# Substitutions in a minibinder against a PepSY domain-containing protein

The target was a PepSY domain-containing protein from Eubacteriales, possibly a single domain of it: MMRMEGKEHLNRISRETAMQIAGRELPRVEKIHLWVFPALSYEEGIPVYLLKAYADLTSYDIILDARNGNIIKRTERCL

The starting design was a 66-residue helical minibinder: SEIEKLKEIIKILFPLVVSKLKSEEEKEFVVSQIKDFAKKAKSAEEAKKFAITASMYAIDIIKANS

In silico complex, binder last:
Amino acid sequence: MMRMEGKEHLNRISRETAMQIAGRELPRVEKIHLWVFPALSYEEGIPVYLLKAYADLTSYDIILDARNGNIIKRTERCL
Amino acid sequence: SEIEKLKEIIKILFPLVVSKLKSEEEKEFVVSQIKDFAKKAKSAEEAKKFAITASMYAIDIIKANS
């Protein structure tokens, strides 16, 4: 059954949308965000965006479901 | 000044960062990020923080592409 998989790019949110969704979940760091280019990957068969953002002295790693924008994992590290 | 130090760091480091990237889409994305970021420092305190942030960003990109 390949019906849905043949439209993978049509069922995927854009990188821009993924960044917007992820940005809403960042804590109270509001001034400066540098983004690594969002990578499309797979986590246990689920298409995901791997996002990394920088604000102040903190980095954020986010794994986001590429189909619907649900956040699967969020990690922050302070420098 | 700390703002001039930030500009110097960006000017030296980020061509190296861009040279590690393989797709033109990715390069354009990073260049746009850098240009917007470089305009934001309004004080010495911000410039110090931004220089550290820019360095972290550059190191991570270089490591991911090495």
């Amino acid at each position: 059954m390949m019906r849905m998989e043949g439209k993978e790019h049509l069922n995927r949110i854009s990188r821009e949308t993924a960044m917007q969704i992820a940005g809403r979940e960042l804590p109270r760091v509001e001034k400066i965000h540098l983004w690594v280019f969002p990578a499309l990957s797979y986590e246990e068969g689920i298409p995901v965006y791997l996002l990394k953002a920088y604000a102040d002295l903190t980095s954020y790693d986010i794994i986001l479901d590429a189909r619907n924008g649900n956040i699967i994992k969020r990690t922050e590290r302070c420098l | 000044s700390e703002i001039e130090k930030l500009k110097e760091i960006i000017k030296i480091l980020f061509p190296l960062v861009v040279s590690k990237l393989k797709s033109e889409e990715e390069k354009e994305f990073v260049v746009s990020q850098i240009k917007d970021f470089a305009k934001k420092a309004k004080s010495a305190e911000e410039a110090k923080k931004f220089a550290i942030t820019a360095s972290m960003y550059a190191i991570d990109i270089i490591k991911a592409n090495s």

In the starting model, binder helices 2 and 3 lay against target strand residues L34, W35, K52 and Y54. Around these, the target offered a largely hydrophobic surface that included loop residues I32, V36, F37, P38, L57 and L79 and the helical residue M19.

All structures and outcomes here come from computed predictions of the interface, not from measurements of affinity. Each round placed substitutions in the best design so far, called the parent, and was judged against it.

## Helices 2 and 3 along target L34 and W35

Round 1 introduced E25R/Q33I/Y57R. In the parent, binder E25 rested on target F37, while binder Q33 and Y57 both touched target W35 and hydrogen-bonded to its backbone. The tyrosine also met target L34, V36 and Y54. Predicted binding was far weaker, and the binder could not be placed reliably. Loss of the backbone hydrogen bonds or the aromatic ring may have been responsible, but the effects could not be separated.

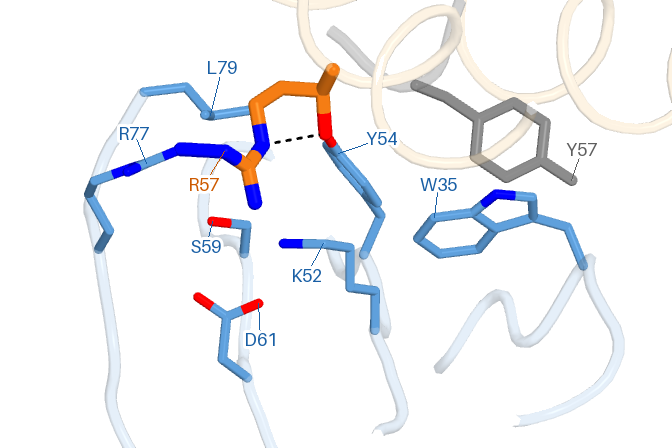
Y57R is shown with the old side chain in gray, the new one in orange, and target W35, K52, Y54, S59, D61, R77 and L79 in blue. Only one of the repeated predictions is pictured each time, with dashes for its possible hydrogen bonds; only those that persist from model to model count as bonds in the text.

Round 2 made I34T in helix 2, where the isoleucine had no consistent contact with the target. The substitution was expected to help, and the variant became the parent. The threonine only grazed target L34. Binder F50 gained contact with target H33, while binder F37, K40 and F50 left target I32. A smaller side chain may have let its neighbors settle differently against the strand.

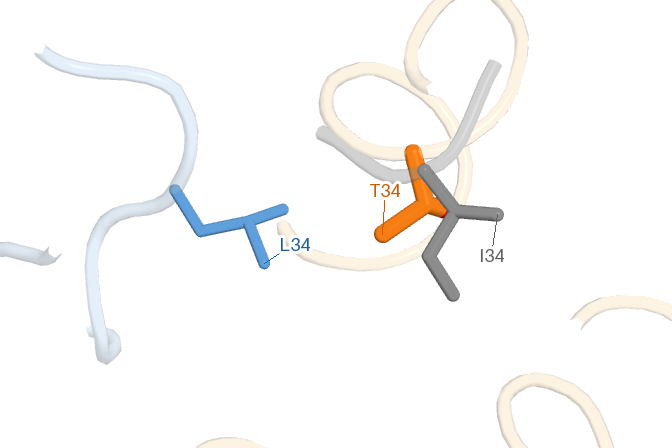
I34T is shown beside target L34.

Round 3 tested A54L in helix 3, at an alanine that just reached target L34. This variant was expected to be a weaker binder. Leucine made no firmer contact there. Binder F50 gained target L34, and binder K49 met target H33 and formed a salt bridge with target D56. However, binder F37 lost target L34, and binder Y57 lost its packing and hydrogen bond with target W35. The extra bulk probably displaced contacts more useful than those it created.

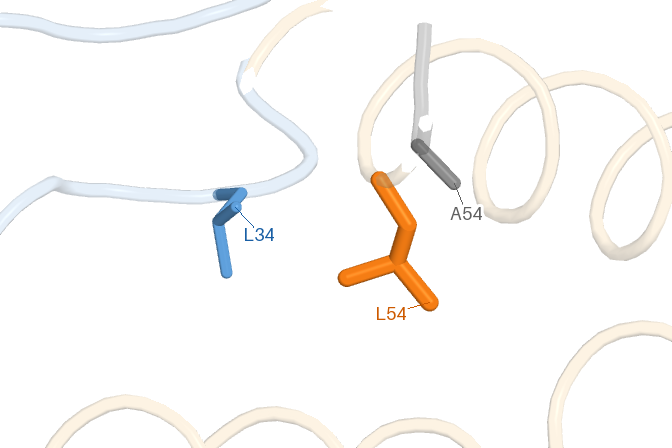
A54L appears next to target L34.

## Helix 2 at the target loop around F37

Round 4 combined E25D/E26K/F29W. Both binder glutamates had leaned on target F37, and binder F29 had nestled among target M19, W35, V36 and F37. Predicted binding was weaker. Binder D25 held no stable contact, K26 stayed on target F37, and the tryptophan kept the phenylalanine's partners while adding target P38 and a hydrogen bond to the target W35 backbone. The shorter residue at 25, the charge reversal or the larger ring could each have outweighed those gains.

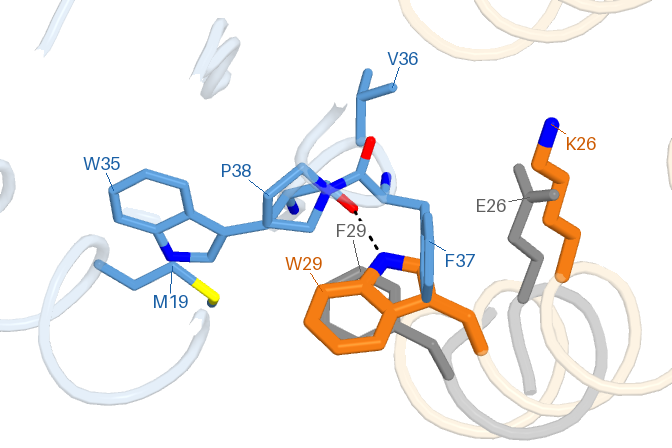
F29W and E26K are shown with target M19, W35, V36, F37 and P38.

Round 5 made F29S alone, replacing the ring that lay against target M19, W35, V36 and F37. It was expected to hurt greatly, and no dependable binding arrangement emerged. Small, polar serine presumably could not cover the hydrophobic patch that phenylalanine had buried.

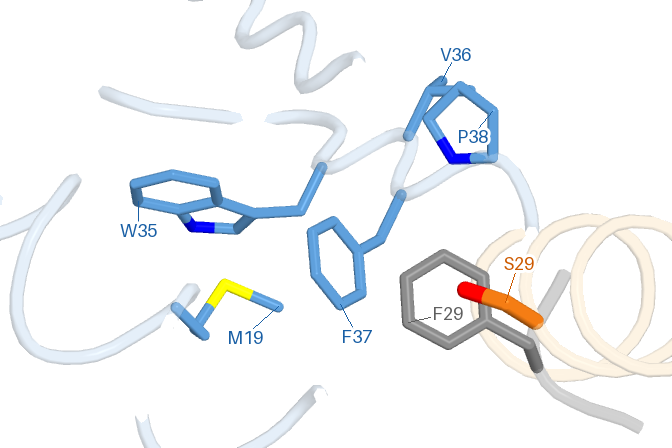
F29S is shown facing target M19, W35, V36, F37 and P38.

## The binder's termini

Round 6 placed S66Q at the binder's C-terminus, where serine made no persistent target contact. Predicted binding was essentially unchanged, and the parent was kept. Glutamine also stayed clear of the target, consistent with a neutral exchange of polar residues outside the interface.

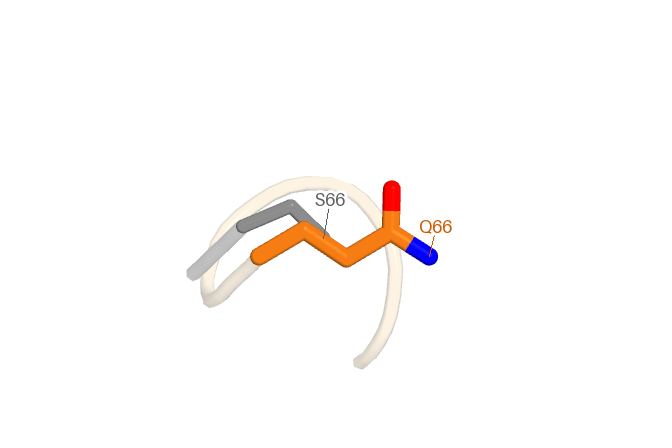
S66Q is shown, with no target residue near enough to draw.

Round 7 introduced I3L in helix 1, at another residue without a regular target partner. The variant was expected to bind about as well as the parent and was not carried forward. Leucine gained no contact and, being similar in size and hydrophobicity, likely served the fold as isoleucine had.

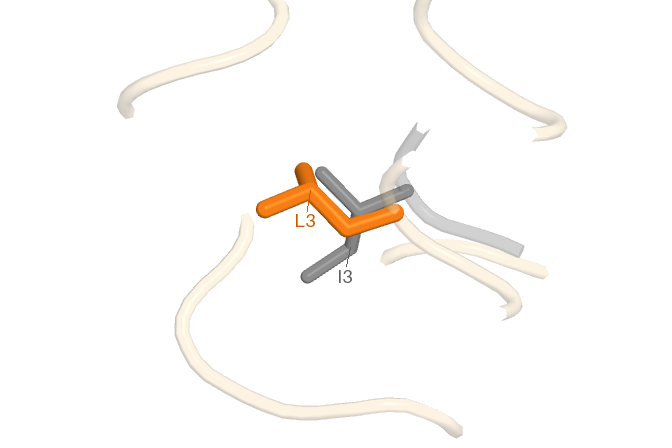
I3L is shown, with the target too distant to appear.

## Helix 3 around target H33, Y54 and L57

Round 8 tested E26N/K49M/F50V. Binder E26, K49 and F50 had touched target F37, L57 and H33, respectively. The combination was expected to be a much weaker binder, and its position on the target was uncertain. Removing the charges may have mattered, as may shrinking a ring to valine, which favors helices poorly, but no substitution was tested separately.

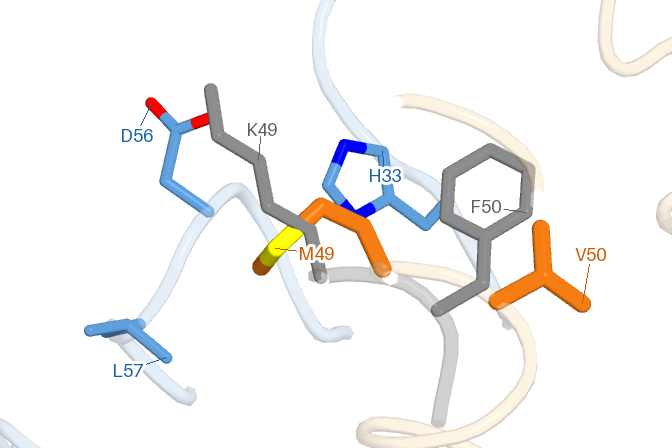
K49M and F50V are shown with target H33, D56 and L57, the parent being superimposed on the variant's pose.

Round 9 made K49S/F50T/Y57E. Binder K49 had met target L57, binder F50 had met target H33, and binder Y57 had spanned target L34, W35, V36 and Y54. Predicted binding was much weaker, with no trustworthy model of the complex. Each replacement was smaller and polar, so together they probably stripped helix 3 of much of its packing surface.

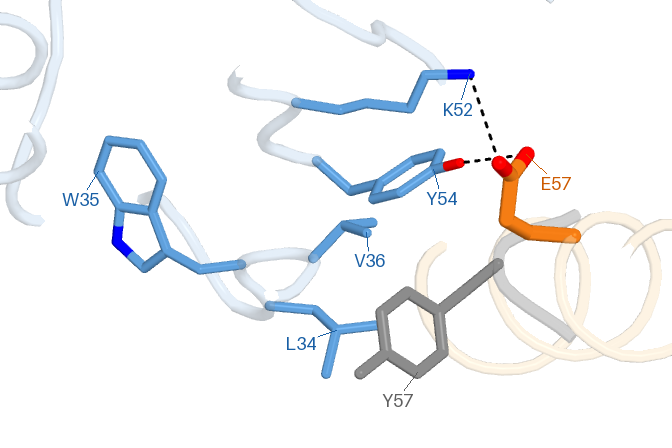
Y57E appears among target L34, W35, V36, K52 and Y54.

Round 10 introduced only Y57K, at the tyrosine that covered target L34, W35, V36 and Y54 and hydrogen-bonded to the W35 backbone. This substitution was expected to hurt severely. The binder no longer docked convincingly. Lysine can donate hydrogen bonds, but it likely could not replace a flat ring and would bring a charge onto a mostly nonpolar surface.

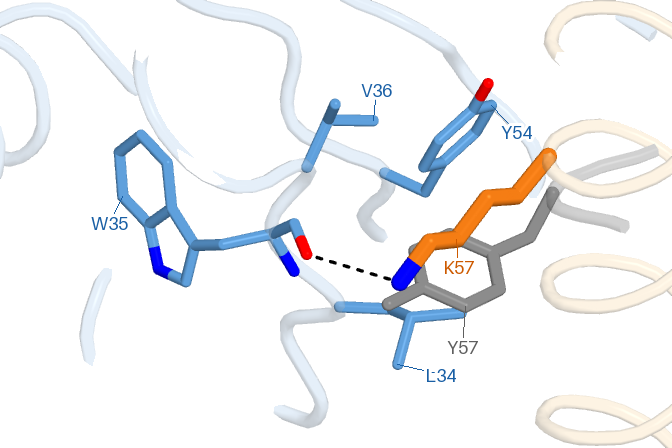
Y57K is shown against target L34, W35, V36 and Y54.

Round 11 combined E26S/M56V/Y57L. Binder E26 had contacted target F37, binder M56 had lain on target Y54 and L79, and binder Y57 had bridged target Y54 and the segment around W35. Predicted binding was far weaker, and the binding mode was unresolved. Leucine lacks both ring and hydroxyl, suggesting that hydrophobicity alone was insufficient at binder position 57, although the accompanying substitutions may have contributed.

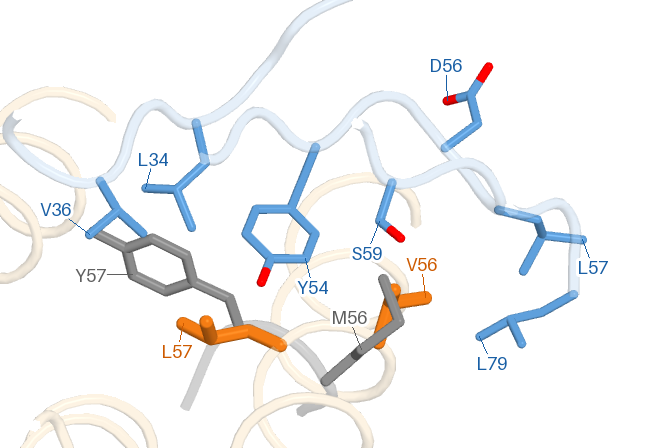
Y57L and M56V are shown with target L34, V36, Y54, D56, L57, S59 and L79.

## The flanks at target F37 and L79

Round 12 tested F29V/K49L/D60V. Binder F29 had occupied the patch between target M19 and F37, and binder K49 had touched target L57. Binder D60 had formed salt bridges with target K52 and R77 and a hydrogen bond to target Y54. The variant was expected to be a far weaker binder and had no reliable placement. Valine can supply neither an aromatic face nor a negative charge, and either loss could have contributed.

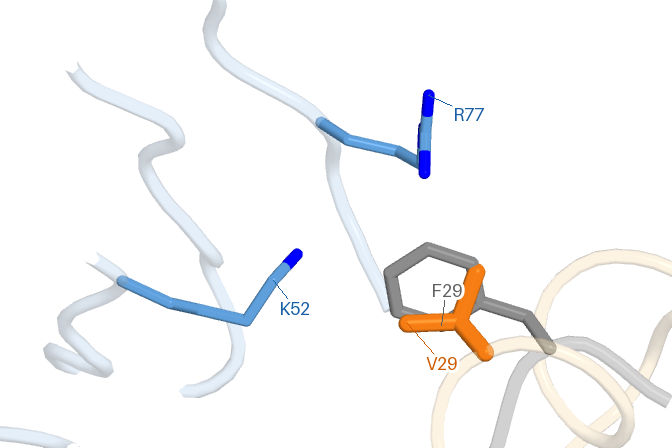
F29V is shown with the parent overlaid on the variant's pose and target K52 and R77 drawn.

Round 13 made E25I, where the binder's glutamate had rested against target F37. It was expected to make little difference, and the parent was retained. Isoleucine touched the same ring, suggesting that this contact relied on side-chain carbon atoms and did not need the charge.

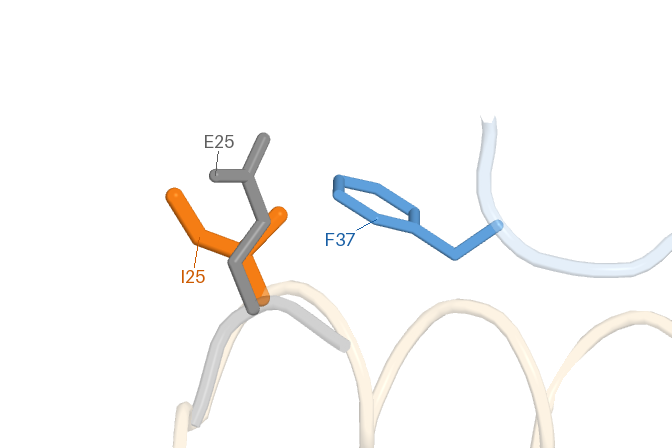
E25I appears beside target F37.

Round 14 introduced K35R/F50L/M56I. Binder K35 had no lasting target contact, binder F50 lay against target H33, and binder M56 reached target Y54 and L79. Predicted binding was stronger, and this variant became the parent. The arginine remained off the target, the leucine kept target H33, and the isoleucine kept target L79 but not Y54. The more compact hydrophobic residues may have fitted better, but the contacts neither explained the gain nor singled out a substitution.

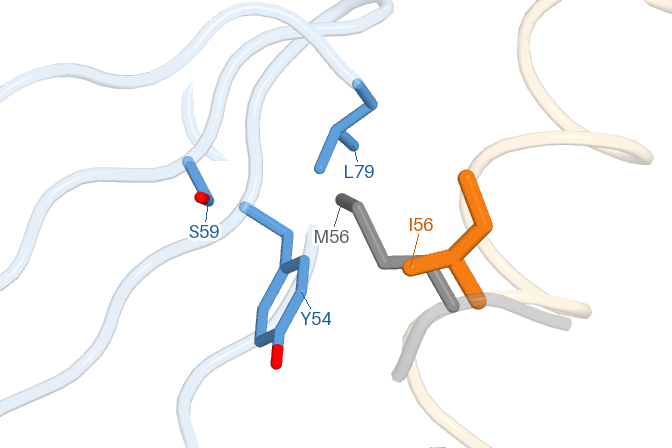
M56I is shown near target Y54, S59 and L79.

## The surfaces on either side of target W35

Round 15 combined F29S/A54L/I61V. In the parent, binder F29 contacted target M19 and W35 through P38, while binder A54 and I61 brushed target L34 and V36, respectively. The set was expected to hurt substantially. Serine only skimmed target W35 and F37, and the other new residues held no contact. The binder shifted, with its E26 moving from target F37 to V36 and its V30 and I52 reaching target L34 and D56. Binder F37 and K40 lost target L34 and H33. The result agreed with the separate effects of F29S and A54L.

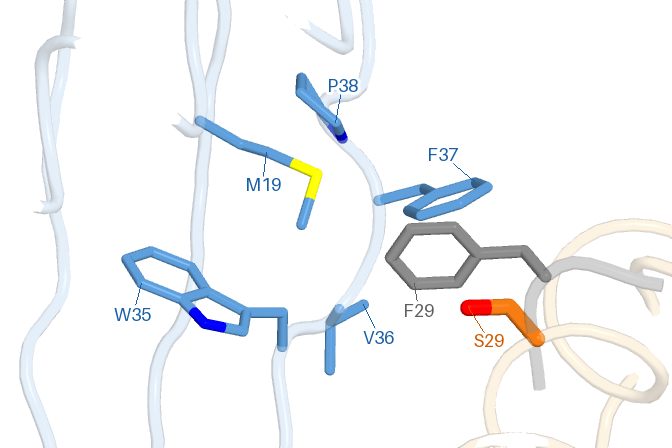
F29S appears with target M19, W35, V36, F37 and P38.

Round 16 tested F29I/Q33L/K40E. Binder F29 had covered the patch beside target M19, binder Q33 had touched target L34 and W35 and hydrogen-bonded to the W35 backbone, and binder K40 had met target H33. Predicted binding was much weaker, and no well-defined complex was obtained. Isoleucine lacks the ring and leucine's side chain cannot hydrogen-bond, both plausible costs, though the charge reversal could also have mattered.

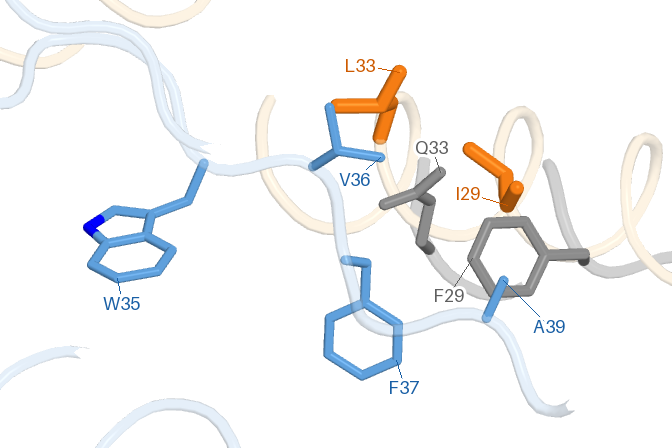
F29I and Q33L are shown with target W35, V36, F37 and A39, the parent being aligned to the variant's pose.

Round 17 made F29S/L50F/I56M, which restored the starting residues at 50 and 56. Binder L50 and I56 had contacted target H33 and L79, and binder F29 had sat among target M19 and W35 through P38. The variant was expected to be a far weaker binder, and its orientation was uncertain. Loss of the ring at 29 was probably the main cause, since serine had the same effect alongside binder F50 and M56 in round 5.

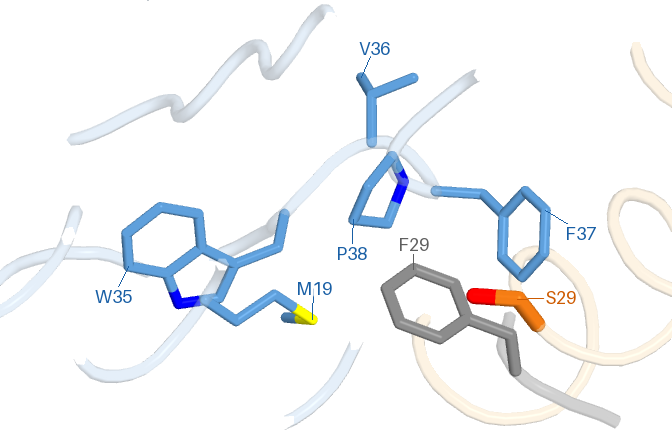
F29S is drawn alongside target M19, W35, V36, F37 and P38.

Round 18 introduced Q33L/Y57I/D60W. Binder Q33 and Y57 had lain over target L34 and W35, each hydrogen-bonding to the W35 backbone, while binder D60 had paired with target K52 and hydrogen-bonded to target Y54. Predicted binding was far weaker, leaving no credible docked structure. The replacements were poorly suited to these polar interactions, which likely helped align the helices on the target strands.

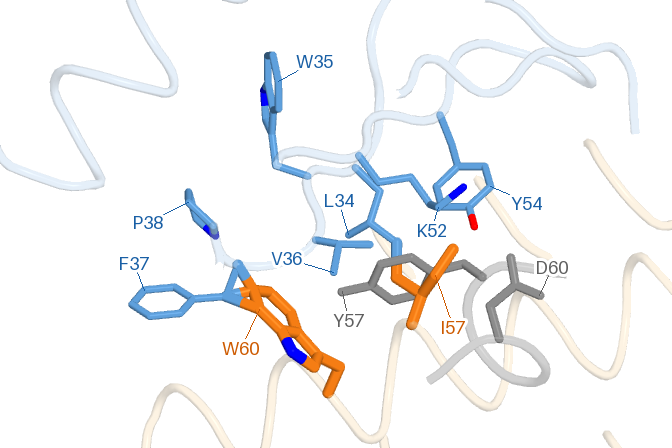
Y57I and D60W are shown with target L34, W35, V36, F37, P38, K52 and Y54.

## The interface as a whole

The best design came from round 14, carried I34T/K35R/F50L/M56I, and had this sequence: SEIEKLKEIIKILFPLVVSKLKSEEEKEFVVSQTRDFAKKAKSAEEAKKLAITASIYAIDIIKANS

Its interface was modelled with confidence, and its predicted binding was far stronger than that of the starting design.

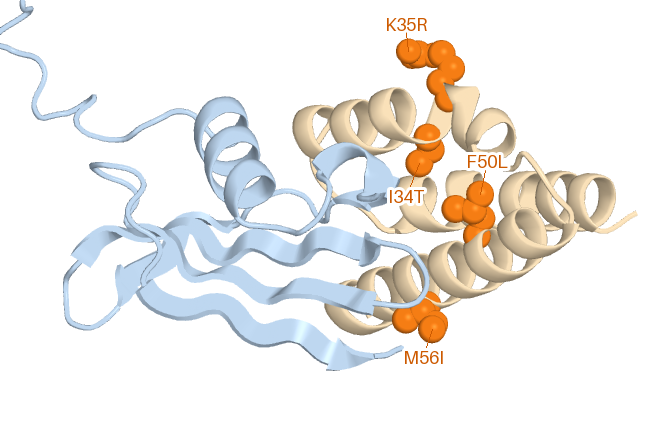
The final complex is shown with the target in pale blue, the binder in pale orange, and the side chains changed by I34T/K35R/F50L/M56I as orange spheres.

The predictions favored aromatic anchors at binder positions 29 and 57: phenylalanine against target M19 and W35 through P38, and tyrosine across target L34, V36 and Y54 with a hydrogen bond to the W35 backbone. Single substitutions supported both. They also favored keeping binder Q33 as a hydrogen-bond partner for that backbone and binder D60 as an acidic partner for target K52 and Y54, although these were changed only together with an anchor.

Around this core, the preferred binder had threonine at 34, a small alanine at 54, and aliphatic residues at 50 and 56 facing target H33 and L79, the last pair adopted together with K35R. The substitutions tried singly at binder positions 3, 25 and 66 were tolerated. The predictions argued against added bulk at 54 and against replacing either anchor with a small, charged or aliphatic side chain. Variants with new contacts were not necessarily better, and both predicted gains left binder F29, Q33, Y57 and D60 in place.